Q: The target is an AAA family ATPase from Litoribacter, possibly just one domain of it: MLIMVSGLPGTGKSYFASRLSQRLGAVYINSDAVRRELGAMGKYTDEVKYTVYEEMFHRCKIALKAGKCVVADATFHKKKNREAFILWTRNNNIPIIILEVFASEEIIRKRLSKPRTYSEADWDVYLKLKDEREPFEVKHQKLESSSNNINFMLEKAHHIIEASHEYKAN

The starting nanobody, numbered sequentially along its chain, is: QVQLVESGGGLVQAGGSLRLSCAASGIIDSIMAYAWYRQDPGKQRALVARIYGNGITLYDDSVKGRFTISRDNAKNTVHLQMNSLKPEDTAVYYCNAADFEKGAEYWGQGTQVTVSS

A: All structures and outcomes here come from computational predictions of the interface, not from measurement.

Q: Is A98N predicted to improve on the starting nanobody?

A: No, it is a predicted step backward. In CDR3, A98 only grazes target E54 and H58. Asparagine rests against H58 and hydrogen-bonds to target K61, so the contacts do not explain the loss. The starting design remains the incumbent.

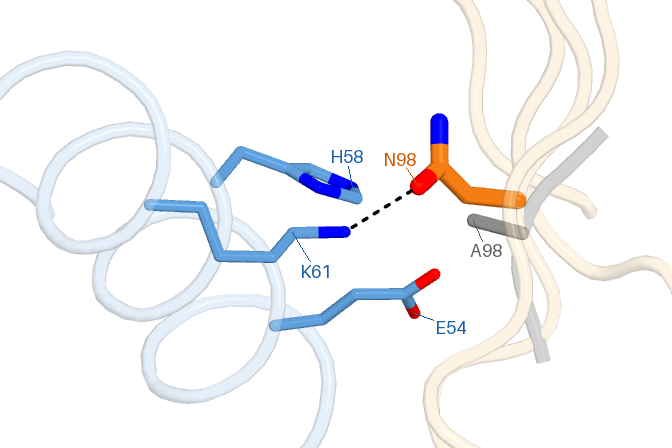
A98N beside target E54, H58 and K61, with the old side chain gray, the new one orange and target residues blue. Throughout, dashed lines are the polar contacts of just the one model drawn; a bond that most other predictions lack is treated as absent in the text.

Q: Does R50P/N54W/L58F damage the interface?

A: Yes, predicted binding suffers greatly. In the incumbent's CDR2, R50 forms a salt bridge with target E55, N54 hydrogen-bonds to target T51, and L58 lies against target E37, L38 and E55. The candidate cannot be placed reliably. Lost polar partners, added bulk or proline's backbone restriction could each contribute.

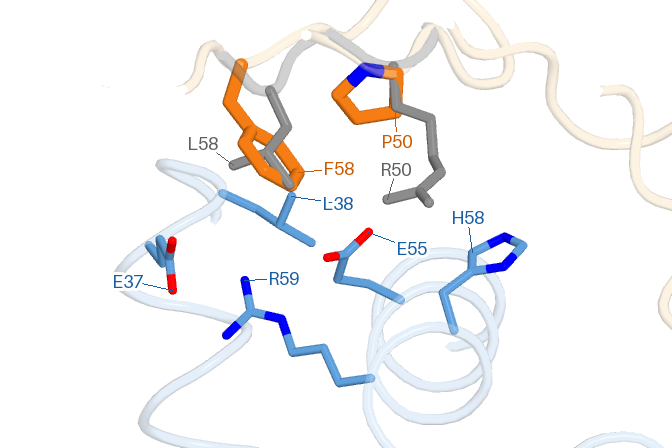
L58F and R50P laid onto the incumbent's pose, near target L38, E55 and H58.

Q: True or false: the E101A candidate is expected to bind less tightly than the incumbent.

A: False; it is predicted to bind more tightly and is carried forward. This CDR3 position only brushes target Y50 before and after, so no new contact explains the gain. Shedding a negative charge may help near a target helix bearing E47, E54 and E55.

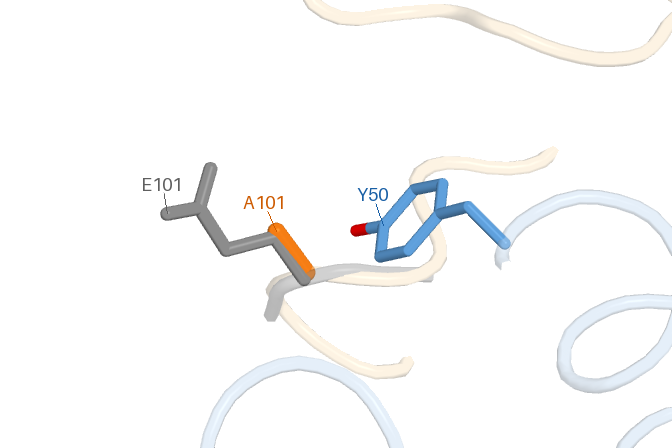
E101A beside target Y50.

Q: True or false: A33N/Y52L/E105Y strengthens predicted binding.

A: False; modelled binding gets much weaker. Binder Y52 sits against target T51, E54 and E55 and hydrogen-bonds to E55, whereas leucine makes only glancing contact. Tyrosine at binder 105 gives up salt bridges to target K61 and K65, and N33 in CDR1 finds no stable partner. The pose changes too, so no single substitution can be blamed.

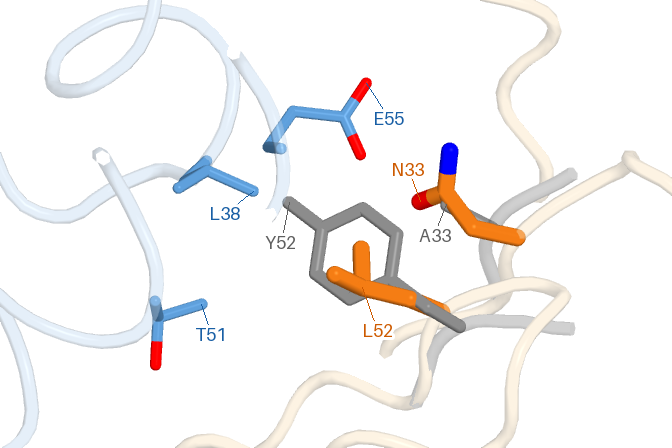
Y52L and A33N near target L38, T51 and E55, with the old binder laid onto the new pose.

Q: Is K102R/G103A/E105D predicted to beat the incumbent?

A: Yes, it is a predicted improvement, and all three CDR3 substitutions are kept. Where G103 skims target F57 and W88, alanine nestles against F57, A84, L87 and W88. D105 keeps the salt bridge to target K61 but loses the one to K65, while binder position 102 still grazes target L87. A methyl group filling a hydrophobic patch is a plausible cause, though it is not tested alone.

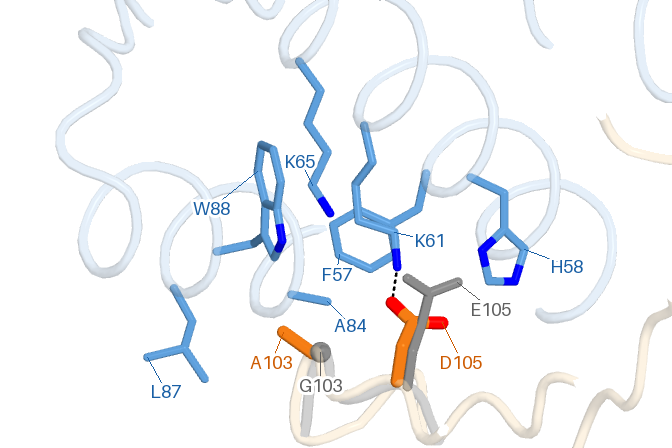
G103A and E105D with target F57, K61, K65, A84, L87 and W88.

Q: Does I56T/F100E/A101I/D105E harm the interface?

A: Yes, binding is expected to suffer badly, and no dependable pose emerges. In the incumbent, I56 of CDR2 leans on target L38, and F100 of CDR3 sits among target Y50, Y53, E54, F57, A84 and F85. Glutamate probably suits that largely aromatic pocket poorly, especially beside E54, but the other substitutions may share the blame.

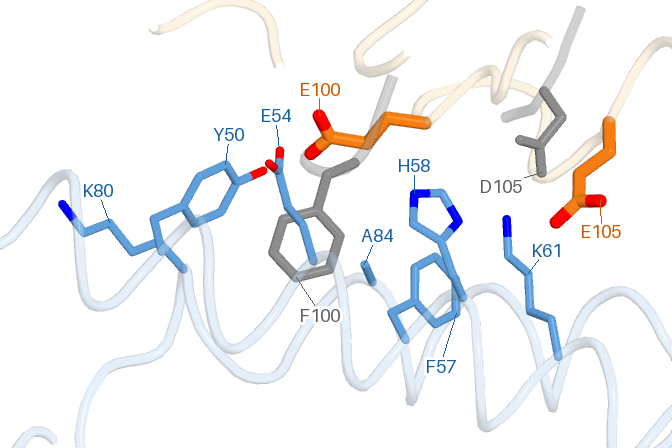
F100E and D105E with target Y50, E54, F57 and K61.

Q: True or false: A33G/F100I/R102S/D105T is modelled to bind less tightly than the incumbent.

A: True, far less tightly in the prediction, with its placement uncertain. Isoleucine keeps binder position 100 hydrophobic but lacks the flat ring, and threonine cannot reproduce D105's salt bridge to target K61. Either could matter, as could changing the lightly engaged binder residues A33 and R102.

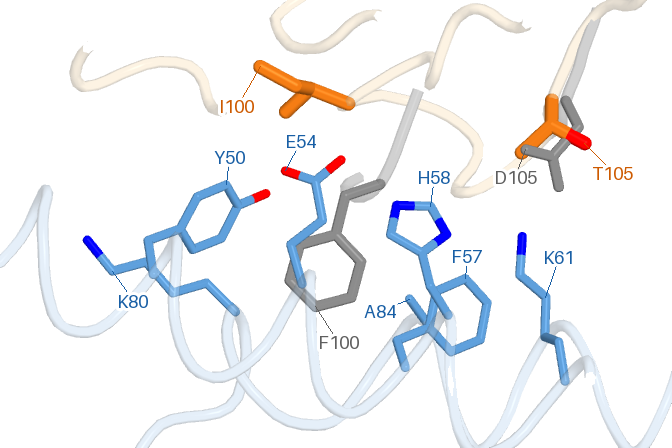
F100I and D105T laid onto the incumbent's pose, near target Y50, F57 and K61.

Q: True or false: A33S/R50P/F100I strengthens modelled binding.

A: False; predicted binding is far weaker, and the candidate has no trustworthy pose. It removes both the arginine that pairs with target E55 and the ring that lies between the target's helices. Those losses could mask whatever serine does at binder position 33.

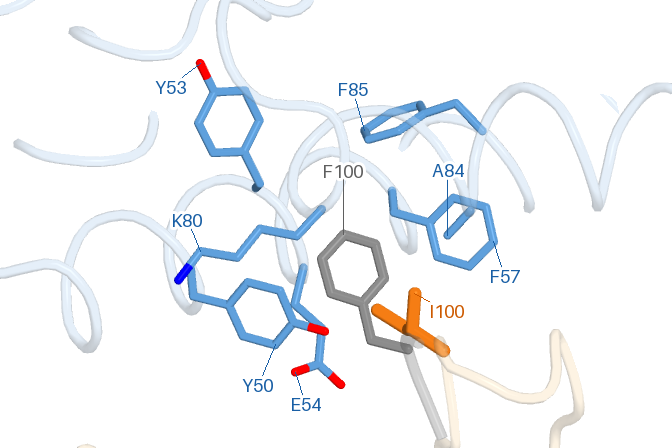
F100I laid onto the incumbent's pose, among target Y50, Y53, F57 and F85.

Q: Is Y52Q a predicted improvement on the incumbent?

A: No, it is a large predicted step backward. Binder Y52 covers target T51, E54 and E55 and hydrogen-bonds to both the side chain and backbone of E55. With glutamine, the nanobody no longer docks convincingly. Since glutamine can also form hydrogen bonds, the ring's shape and reach probably matter.

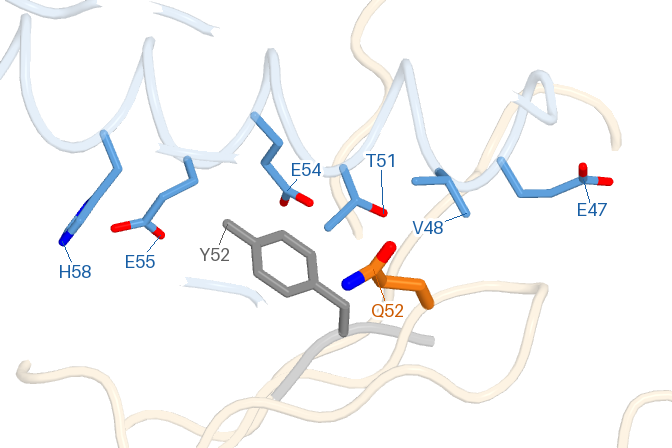
Y52Q with target T51, E54 and E55.

Q: Does M32Q damage the interface?

A: No, predicted binding holds about level. Both side chains at this CDR1 position merely brush target E54, which suggests that little depends on either. The incumbent stays, keeping M32.

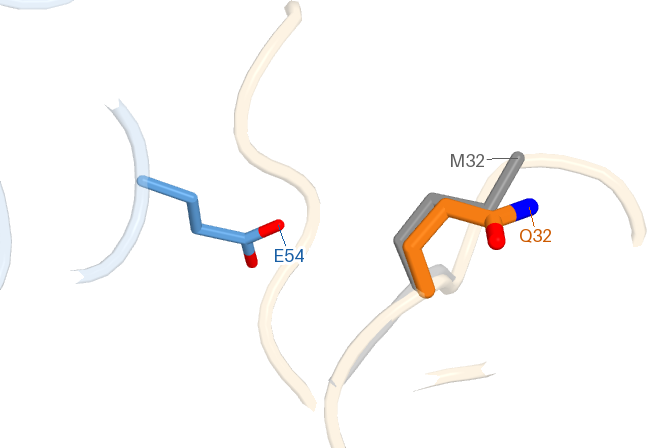
M32Q beside target E54.

Q: True or false: R50T/N54D/F100P/A101K is expected to bind less tightly than the incumbent.

A: True, computed binding falls sharply, leaving no reliable pose. Threonine cannot form binder R50's salt bridge, and proline removes F100's ring while constraining CDR3. In the old pose, aspartate at binder 54 would also sit near target E47, a possible repulsion. These effects cannot be separated from each other or from A101K.

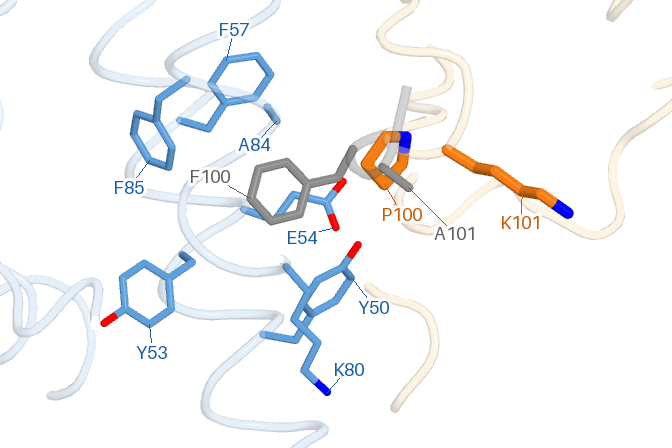
F100P and A101K laid onto the incumbent's pose, near target Y50, F57 and K80.

Q: True or false: D29S/A33S/L58K/R102K strengthens predicted binding.

A: True, predicted binding improves, and this candidate becomes the incumbent. S33 turns a faint contact into a hydrogen bond with target E54. K58 trades leucine's contact with target L38 for a salt bridge to E55, despite the like charge of target R59 nearby. Binder position 29 still has no steady contact, and 102 still grazes target L87.

Elsewhere, binder I31 settles against target Y50, binder I56 reaches target T51, and the backbone of binder A101 hydrogen-bonds to Y50. Target E55 loses its salt bridge with binder R50 and its backbone hydrogen bond with binder Y52. Better pairing with the acidic helix may explain the net gain, but no substitution is isolated.

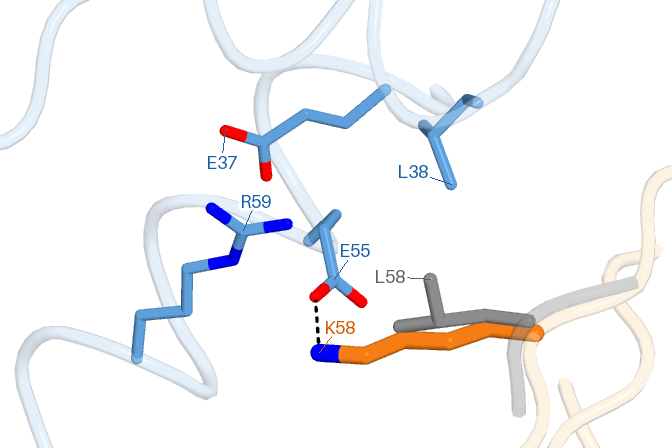
L58K with target E37, L38, E55 and R59.

Q: Is Y52F/G53P/F100L predicted to improve on that?

A: No, it is a predicted step backward. Lacking the hydroxyl, F52 still lies against target T51 and E54 but loses the hydrogen bond to E55. L100 keeps most of the pocket but misses target F85. P53 loses a faint contact with target E47, and binder A103 slips off target W88. Similar side chains seem to preserve much of the fit, though the cost cannot be assigned to any one change.

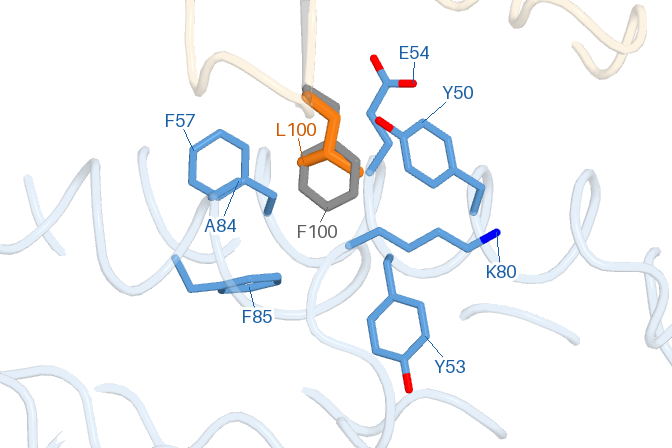
F100L among target Y50, Y53, F57, A84 and F85.

Q: Does S33L/I56Y/A103F/D105W hurt the interface?

A: Yes, predicted binding suffers severely, and the pose is unresolved. Every substitution adds bulk. Binder S33's hydrogen bond to target E54 and D105's salt bridge to target K61 cannot survive, and phenylalanine may overcrowd the patch where binder A103 fits.

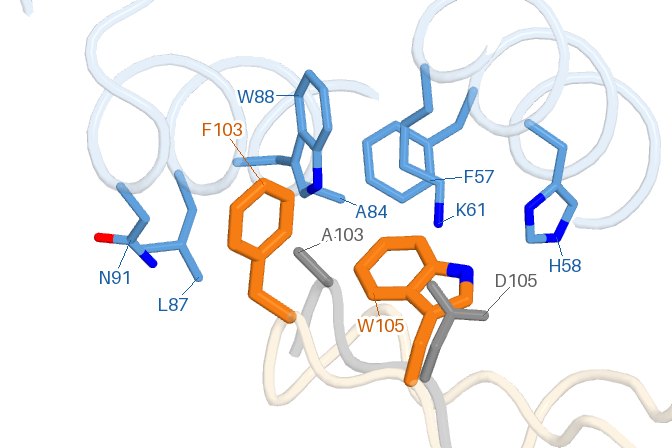
A103F and D105W laid onto the incumbent's pose, near target F57, K61, L87 and W88.

Q: True or false: F100R is modelled to bind less tightly than the incumbent.

A: True, it is predicted to bind far less tightly. Arginine stays against target Y50, hydrogen-bonds to it and to the backbone of K80, and forms a salt bridge with E54. However, it abandons the ring's contacts with target Y53, F57, A84 and F85. Binder S33 switches from target E54 to H58, binder R50 and M32 gain contacts, and binder I31 and A101 lose their hold on target Y50. The new polar bonds apparently cannot repay the lost hydrophobic packing.

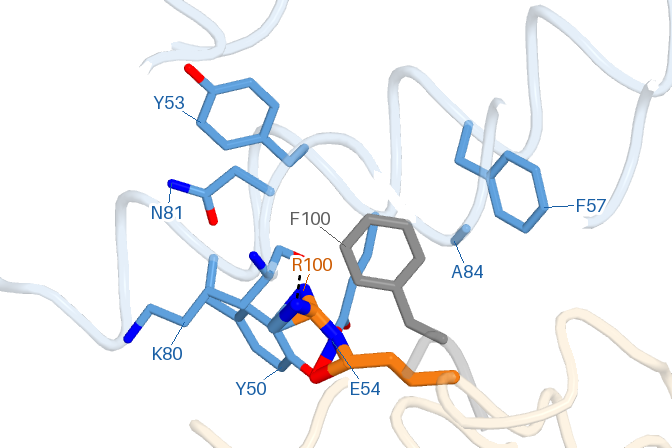
F100R with target Y50, E54, F57 and K80.

Q: Which design is best overall?

A: The one carrying D29S/A33S/L58K/E101A/G103A/E105D, with K102 restored. It is predicted to bind far better than the start, through a confidently modelled interface. Its sequence is: QVQLVESGGGLVQAGGSLRLSCAASGIISSIMSYAWYRQDPGKQRALVARIYGNGITKYDDSVKGRFTISRDNAKNTVHLQMNSLKPEDTAVYYCNAADFAKAADYWGQGTQVTVSS

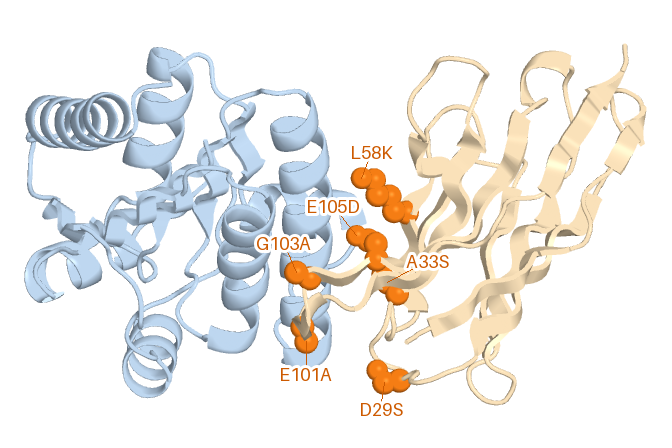
The final complex, with the target pale blue, the binder pale orange and side chains that differ from the start as orange spheres.

Q: What does this target want from a binder?

A: The predictions favor two aromatic anchors: binder F100 in the pocket lined by target Y50, Y53, F57, A84 and F85, and binder Y52 lying on target T51 and E54 while hydrogen-bonding to E55. Single substitutions support both.

Around them, on less direct evidence, they favor a small hydrophobic side chain at binder 103 against target F57, L87 and W88, and I56 against target L38. They also favor matched polar partners: binder S33 with target E54, binder N54 with target T51, binder K58 with target E55, and binder D105 with target K61.

They disfavor polar or charged replacements for the anchors and asparagine at binder 98, and prefer alanine to glutamate at 101. Candidates that add proline to the binding loops or enlarge several contact residues together also fare poorly. Extra hydrogen bonds do not guarantee better predicted binding, especially when they displace the aromatic packing.